# Reading mutations at a nanobody interface

The target is an Immunity protein 40 domain-containing protein from Deminuibacter soli, possibly a single domain of it.

Target sequence: MQLMNFYAARIPILGGDIYECTNNVMSSNYDNWYCDKLPGEATDEFLNRSIMKSKNYIEAYQNKDPDKIFFVLVPAI

Starting nanobody, numbered sequentially along the chain: EVQLLESGGGLVQPGGSLRLSCAASGRTFSLAEMGWFRQAPGKGREFVATINWIDGSTYYGDSVKGRFTISRDNSKNTAYLQMNSLRAEDTAVYYCAASRLLLTLPYLPAGYAYWGQGTQVTVSS

Modelled complex:
Amino acid sequence: MQLMNFYAARIPILGGDIYECTNNVMSSNYDNWYCDKLPGEATDEFLNRSIMKSKNYIEAYQNKDPDKIFFVLVPAI
Amino acid sequence: EVQLLESGGGLVQPGGSLRLSCAASGRTFSLAEMGWFRQAPGKGREFVATINWIDGSTYYGDSVKGRFTISRDNSKNTAYLQMNSLRAEDTAVYYCAASRLLLTLPYLPAGYAYWGQGTQVTVSS
Repeated sequence: MQLMNFYAARIPILGGDIYECTNNVMSSNYDNWYCDKLPGEATDEFLNRSIMKSKNYIEAYQNKDPDKIFFVLVPAI
Repeated sequence: EVQLLESGGGLVQPGGSLRLSCAASGRTFSLAEMGWFRQAPGKGREFVATINWIDGSTYYGDSVKGRFTISRDNSKNTAYLQMNSLRAEDTAVYYCAASRLLLTLPYLPAGYAYWGQGTQVTVSS
């Protein structure tokens, strides 16, 4: 899974956006997810939670029409 | 899944030019980004360039801006890196990389799931 590369690099995922390709035009459909660090959350806890949230969101989303859906990923930097 | 095959590396004099190719095969119709990284001996992997596979927009690393051009040919599922005005510091193994995700930070190697084996570029002084 591509998101495991972010885990290995220890880069949390802040969220993402969904784009649809219609007639070769990419546009946001305004669906999104985000994962902010919680008060008192350890860095490793946030890393794990943010990666898992992104994975779960993408996997649940793709059961609609995966060939016209593209995810934009927003890593923490 | 997706396989990436680089070609076009070699030995070139300073100030010369070289064109790298990266042919993608397998399930290529949903690729979103394709790009190039390089690694010189004893150094980390450096971002070179990326192209949005859908709209063709490009992004370059500061060290190559103005000298390198990334492009694509949809009919061949191939990305190209035209390298002009080559310098000794451009000597590296060049890796093609691809992602099914659109990337807000395309310079991060973590964003790319598919990698080629690399092709050596040597700029002799």

All structures and binding effects here are computed predictions, and none is an experimental finding.

## 1. I54P + L101Q

The starting nanobody is our template, the design to beat. Its Ile54, in CDR2, rests on target Met26 and Phe70, and its Leu101, in CDR3, on target Gln2 and Leu73. What affinity change should we expect from I54P + L101Q?

Result: A predicted decrease, so the template stays. The complex has no reliable pose. A polar glutamine may suit target Leu73 poorly, but we cannot separate its effect from the proline's.

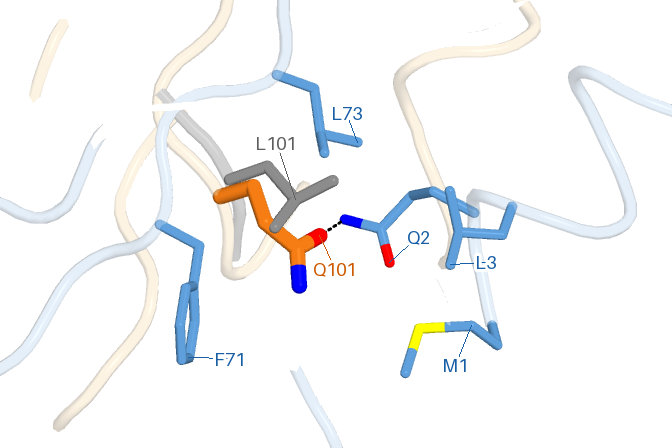
L101Q near target Gln2, Leu3, Phe71 and Leu73, with the old side chain gray, the new one orange and the target's residues blue. These views use one predicted model apiece and draw its polar contacts as dashes; the description keeps to bonds found in a majority of the models.

## 2. T104M

Binder Thr104, in CDR3, hydrogen-bonds to the backbone of target Leu73. What does T104M do to predicted affinity?

Result: It reduces it, and we keep the template. Methionine lies against target Val72 and Val74, but the hydrogen bond is gone, as is the backbone bond between binder Leu102 and target Leu73. The added nonpolar contact apparently cannot repay the weakened pairing with this target strand.

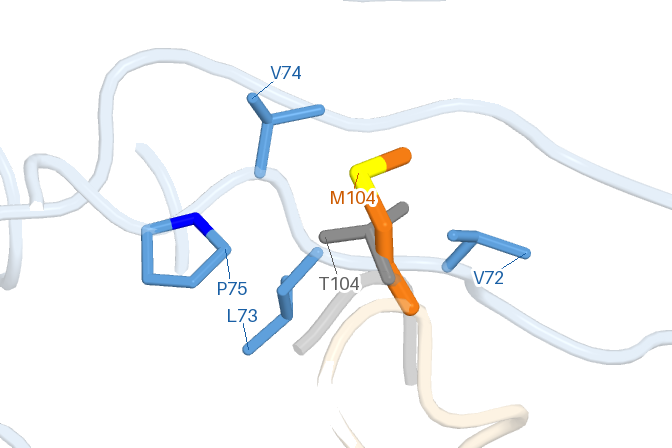
T104M beside target Val72, Leu73, Val74 and Pro75.

## 3. L101Y + A113D

Binder Leu101 touches target Gln2 and Leu73, while Ala113, also in CDR3, touches target Gln2. Is L101Y + A113D likely to hurt the interaction?

Result: No, it is predicted to help, and this becomes the template. Tyr101 keeps leucine's partners and also reaches target Leu3, Ile58 and Phe71, whereas Asp113 simply stays against target Gln2. An aromatic ring filling a hydrophobic pocket is the likelier explanation, though the mutations are not tested separately.

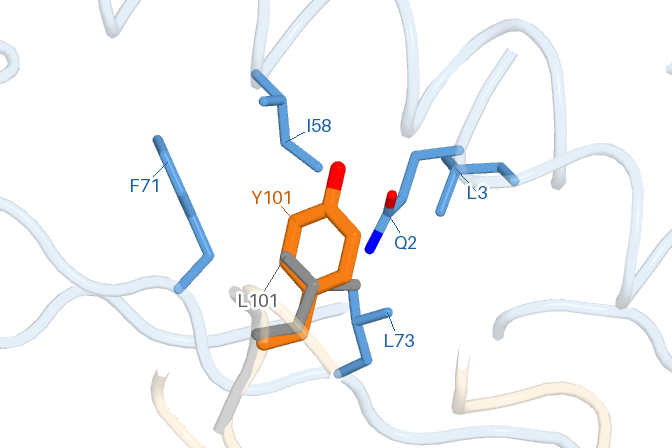
L101Y among target Gln2, Leu3, Ile58, Phe71 and Leu73.

## 4. Y101T + D113Y

Binder Tyr101 sits among target Gln2, Leu3, Ile58, Phe71 and Leu73, and Asp113 lies against target Gln2. Would dropping Y101T + D113Y from the panel mean missing a better binder?

Result: No, predicted binding declines steeply, so the template stays. Thr101 hydrogen-bonds to target Gln2 and still meets Phe71 and Leu73, but loses Leu3 and Ile58. Tyr113 contacts target Met1 and Gln2, bonding to the Met1 backbone, and binder Ile54 picks up target Cys21. These gains probably cannot offset a half-empty pocket, although Tyr113 may carry its own cost.

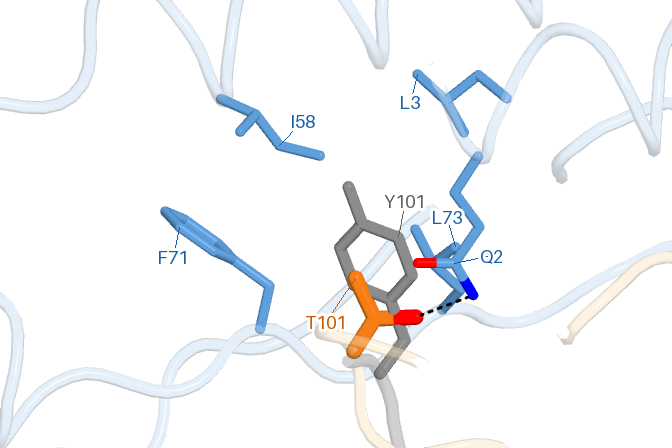
Y101T with target Gln2, Leu3, Ile58, Phe71 and Leu73.

## 5. L102Y + L105M

In CDR3, Leu102 lies on target Phe70 and Val72 and pairs its backbone with those of target Phe71 and Leu73. Binder Leu105 covers target Pro75 and Ile77. What is the expected affinity change for L102Y + L105M?

Result: A large predicted decrease, and the template is unchanged. No trustworthy pose emerges. Both replacements can pack on nonpolar surfaces, so shape may be the trouble, but this design cannot tell us at which position.

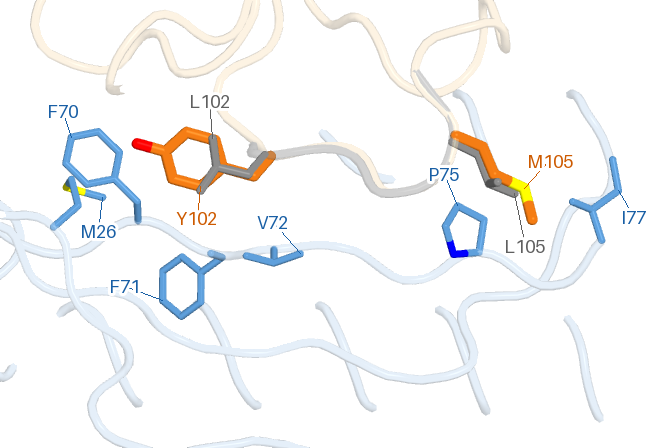
L102Y + L105M overlaid on the template's pose, near target Phe70, Val72, Pro75 and Ile77.

## 6. L105K

Binder Leu105 makes nonpolar contact with target Pro75 and Ile77. What does L105K do to affinity in the model?

Result: It sharply reduces predicted affinity, so we leave it behind. The model finds no convincing placement for the nanobody. Proline and isoleucine offer no partner for lysine's charge, which suggests that this patch prefers a hydrophobic cover.

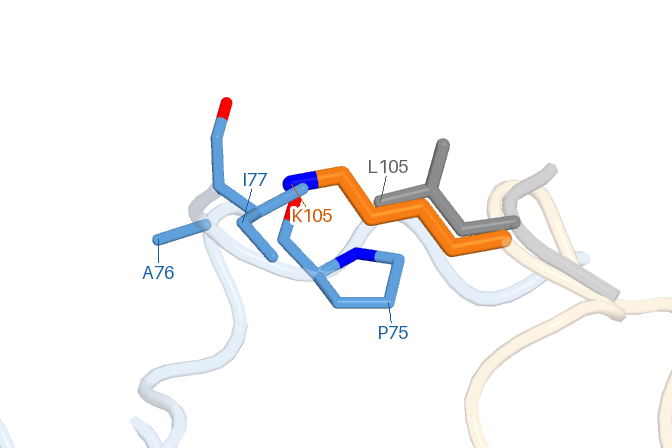
L105K overlaid on the template's pose, by target Pro75, Ala76 and Ile77.

## 7. S99L + Y107K

Both positions are in CDR3. In the current template, Ser99 only grazes target Gln2, and Tyr107 just brushes target Ile77. Is S99L + Y107K likely to weaken the interaction?

Result: Yes, it is predicted to hurt badly, and the template stays. The binding pose becomes uncertain. Such light contacts do not explain so large a loss; perhaps one or both residues help shape the loop.

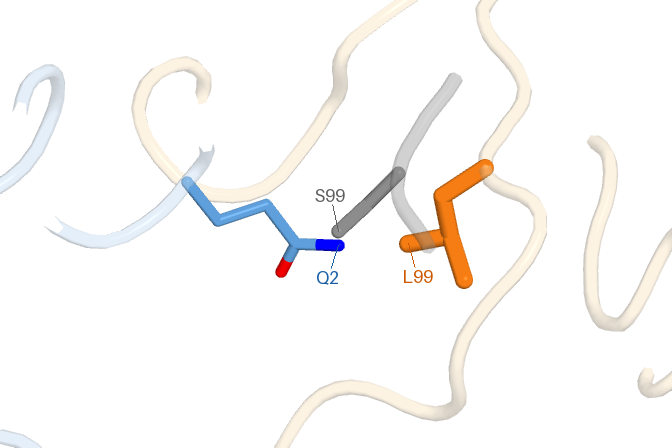
S99L beside target Gln2.

## 8. Y101F + Y107F

Binder Tyr101 fills the pocket around target Leu3, Ile58, Phe71 and Leu73, next to Gln2, while Tyr107 skims target Ile77. Each mutation removes a hydroxyl. Would skipping Y101F + Y107F cost us a better binder?

Result: No, it is predicted to bind about the same, so we retain the tyrosines. Phe101 has the same partners as before, and Phe107 settles against target Ile77. The ring at 101 seems to matter more than its hydroxyl.

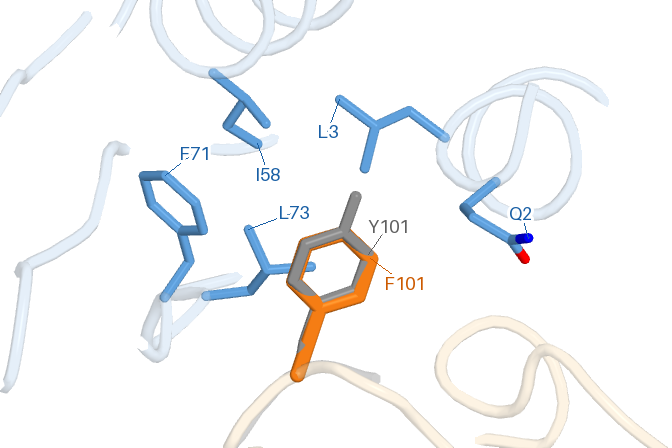
Y101F among target Gln2, Leu3, Ile58, Phe71 and Leu73.

## 9. L102Y

Binder Leu102 rests its side chain on target Phe70 and Val72, with backbone bonds to target Phe71 and Leu73. What affinity change do we expect from L102Y alone?

Result: A large predicted decrease, so Leu102 stays. Tyrosine keeps all those interactions and even adds target Met26, so the contacts do not explain the loss. The larger ring may fit only with strain. This mutation alone could account for the outcome of design 5, leaving L105M unresolved.

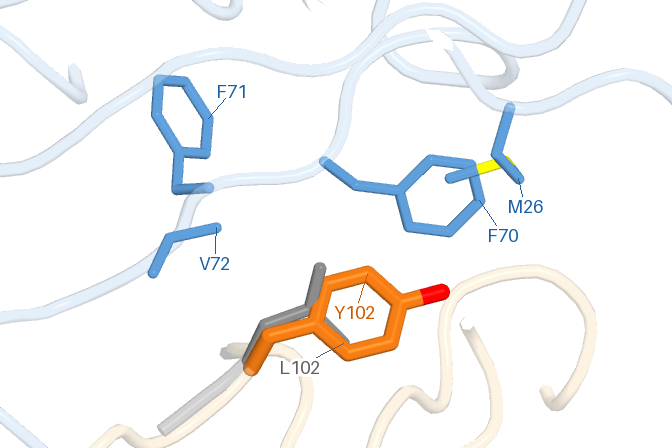
L102Y with target Met26, Phe70, Phe71 and Val72.

## 10. Y112T

Binder Tyr112, in CDR3, hydrogen-bonds through its backbone to target Asn5. What does Y112T do to predicted affinity?

Result: It lowers it greatly, and the template stands. No dependable pose remains. Threonine has the same backbone groups, so that bond alone is no explanation. The ring may support the loop, or a β-branched residue may favor a different backbone shape.

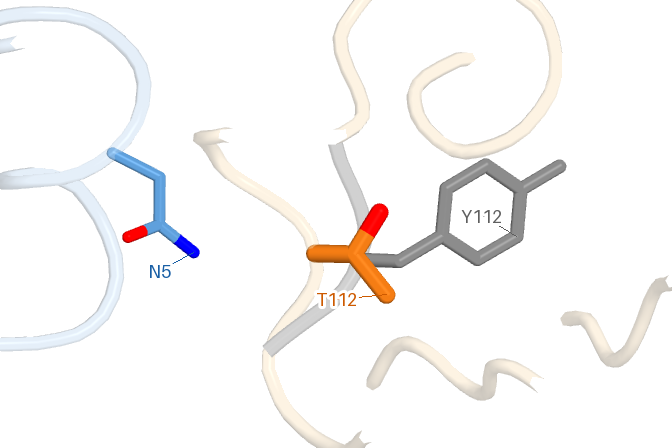
Y112T overlaid on the template's pose, near target Asn5.

## 11. S30G + Y101R

Binder Ser30, in CDR1, lightly touches target Phe70, and Tyr101 occupies the pocket lined by target Leu3, Ile58, Phe71 and Leu73. Is S30G + Y101R likely to hurt the interaction?

Result: Yes, the predicted damage is severe, and we keep the template. The model cannot settle on a pose. A charge in that nonpolar pocket is the natural suspect, though glycine could also loosen CDR1.

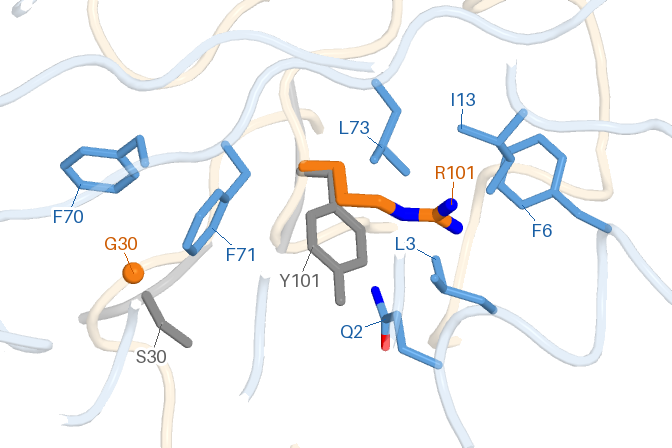
S30G + Y101R overlaid on the template's pose, near target Leu3, Phe70, Phe71 and Leu73.

## 12. Y101R

Now only binder Tyr101 changes, with its contacts to target Gln2, Leu3, Ile58, Phe71 and Leu73. Would leaving out Y101R mean overlooking a better binder?

Result: No, predicted binding falls steeply, so Tyr101 stays. Again there is no credible pose. Arginine is enough to do the harm without S30G, probably because burying its charge among hydrophobic side chains is costly.

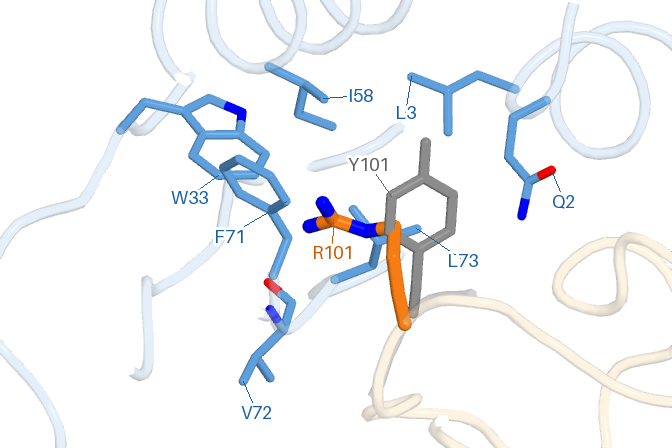
Y101R overlaid on the template's pose, among target Leu3, Trp33, Ile58, Phe71 and Leu73.

## 13. L102Q + L108F

Binder Leu102 lies over target Phe70 and Val72 on the paired strand, and Leu108, further along CDR3, leans on target Pro75. What is the expected affinity change for L102Q + L108F?

Result: A large predicted decrease, and neither mutation is kept. The nanobody's placement is unresolved. Glutamine brings a polar amide to a nonpolar surface and phenylalanine adds bulk, so either could be responsible.

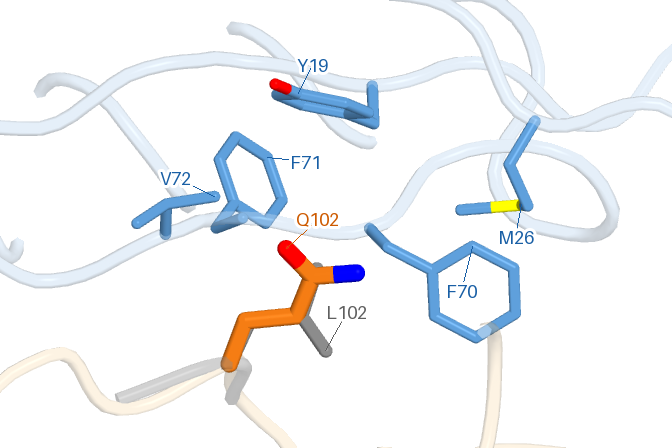
L102Q overlaid on the template's pose, near target Met26, Phe70, Phe71 and Val72.

## 14. F29S + I54P

Binder Phe29, in CDR1, makes only glancing contact with target Asp67 and Phe70. Binder Ile54 rests on target Met26 and Phe70. What does F29S + I54P do to predicted affinity?

Result: It raises it, giving us a new template. Ser29 just brushes target Asp67, and Pro54 keeps isoleucine's partners, so the contacts show no clear cause. Proline might stiffen CDR2, or serine might spare the binder an underused hydrophobic ring. Since proline is tolerated here, L101Q looks the likelier problem in design 1, although the background differs.

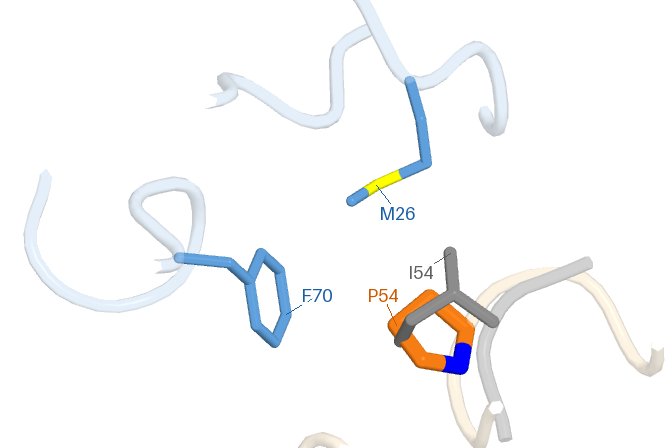
I54P against target Met26 and Phe70.

## 15. L105Q + G111Y

In CDR3, Leu105 covers target Pro75 and Ile77, and Gly111 scarcely reaches target Phe6. Is L105Q + G111Y likely to harm the interaction?

Result: Yes, it is predicted to hurt, so the template stays. Gln105 holds no lasting contact. Tyr111 lies against target Phe6, Ile11 and Pro75, hydrogen-bonds to the Ile77 backbone, and uses its own backbone to bond to target Asn5. Binder Ala110 gains a backbone bond to target Asn5 but loses its packing on Asn5 and Phe6, and binder Leu108 leaves target Pro75. The new contacts seem to come at the expense of old ones, and we cannot divide the blame.

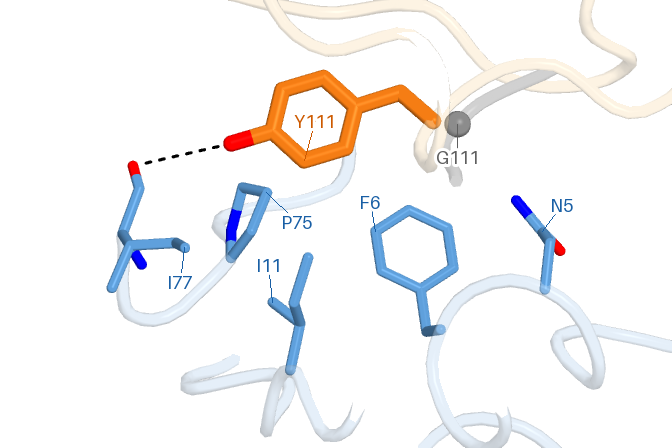
G111Y among target Asn5, Phe6, Ile11, Pro75 and Ile77.

## 16. S29N + Y101R

Binder Ser29 grazes target Asp67. In this template, Tyr101 hydrogen-bonds to target Gln2 and nestles against Leu3, Ile58, Phe71 and Leu73. Would dropping S29N + Y101R mean missing a better binder?

Result: No, predicted binding declines sharply, and the template holds. No reliable pose is found. This matches the effect of arginine alone, so we learn little about Asn29.

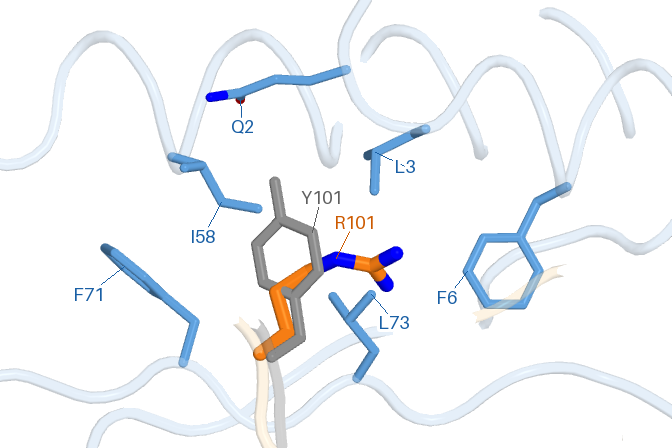
Y101R overlaid on the template's pose, near target Leu3, Phe6, Ile58, Phe71 and Leu73.

## 17. S30G + L102S

Binder Ser30 skims target Phe70, while Leu102 covers target Phe70 and Val72 and forms backbone bonds with Phe71 and Leu73. What affinity change should we expect from S30G + L102S?

Result: A large predicted decrease, so both original residues stay. The pose is again uncertain. Serine is probably too small and polar to cover this surface, though S30G may contribute. With the tyrosine and glutamine designs, this suggests that position 102 needs both moderate size and nonpolar character.

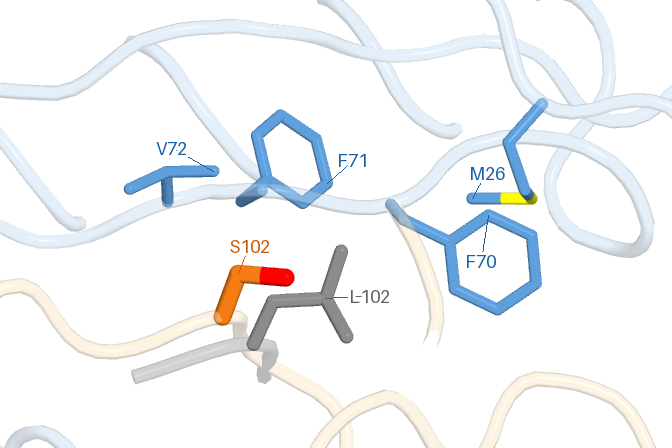
L102S near target Met26, Phe70, Phe71 and Val72.

## 18. M34I

Binder Met34, in CDR1, has no persistent contact with the target. What does M34I do to predicted affinity?

Result: It leaves it about the same, and we keep methionine. Isoleucine makes no lasting contact either. This position usually points into a nanobody's core, where one hydrophobic residue can plausibly stand in for another.

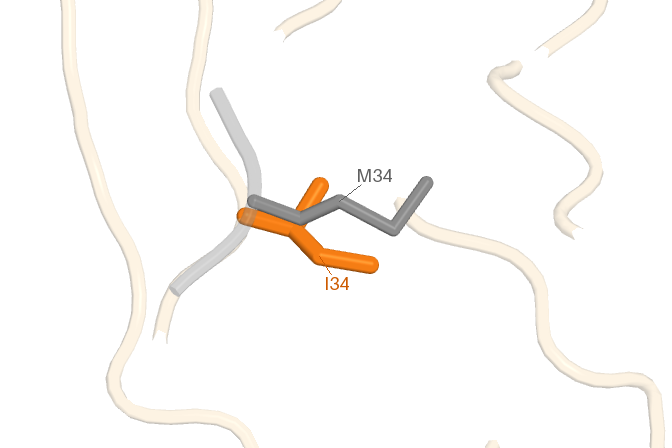
M34I, with no target residue close enough to be drawn.

## 19. E33L

Binder Glu33, also in CDR1, makes no sustained contact with the target. Is E33L likely to hurt the interaction?

Result: No, it is predicted to help, and it becomes the template. Leucine has no steady target contact, and binder Leu102 even loses its packing on target Phe70, so the contacts do not explain the gain. Replacing a charge with a nonpolar side chain may help the binder's own loops settle together.

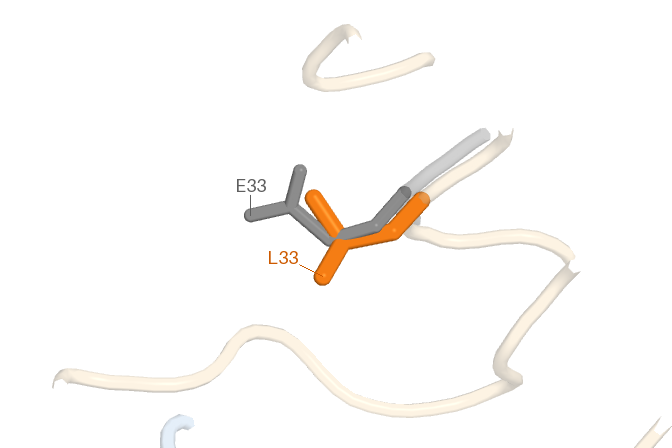
E33L, with no target residue near enough to be shown.

## What this target wants from a binder

Design 19 is the best overall. It carries F29S + E33L + I54P + L101Y + A113D, has a confidently modelled interface, and is predicted to bind far better than the starting nanobody.

Final sequence: EVQLLESGGGLVQPGGSLRLSCAASGRTSSLALMGWFRQAPGKGREFVATINWPDGSTYYGDSVKGRFTISRDNSKNTAYLQMNSLRAEDTAVYYCAASRYLLTLPYLPAGYDYWGQGTQVTVSS

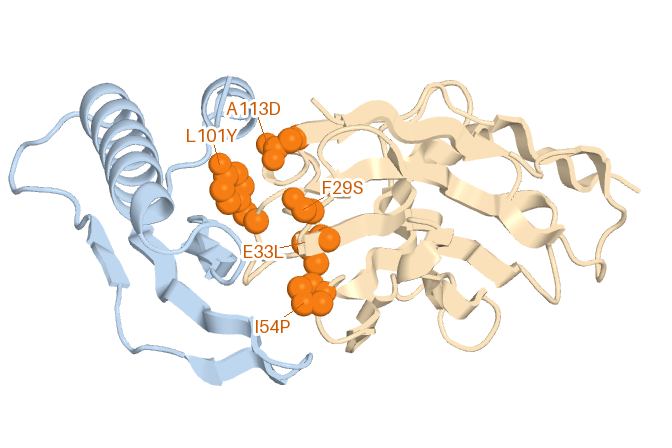
The whole final complex, with the target pale blue, the binder pale orange and the side chains that differ from the start as orange spheres.

The predictions favor a CDR3 that runs along the target strand from Phe70 to Pro75. Binder Leu102 pairs its backbone with target Phe71 and Leu73, and Thr104 with Leu73. Their side chains meet target Val72 and Val74 respectively, while binder Leu103 lies on target Leu73. Leucine is preferred at 102, and threonine over methionine at 104. Position 101 wants an aromatic ring, tyrosine or phenylalanine, for the pocket of target Leu3, Ile58, Phe71 and Leu73.

Around this center, the models favor nonpolar cover. Binder Leu105 and Leu108 cover target Pro75, with Leu105 also reaching Ile77, and binder Ala110 lies against target Asn5 and Phe6. Binder Tyr112 bonds to target Asn5 through its backbone, and its ring appears worth keeping. Binder Ala32 and Pro54 meet target Phe70, Pro54 and Asp55 meet target Met26, and leucine at 33 seems to help indirectly.

The predictions argue against a positive charge at 101 or 105, a bulky ring at 102 and threonine at 112. Polar replacements at 101, 102 and 105 also fare poorly, though the uncharged ones appear only alongside other mutations. Extra contacts are not favored when they come at the cost of the strand pairing or the existing hydrophobic fit.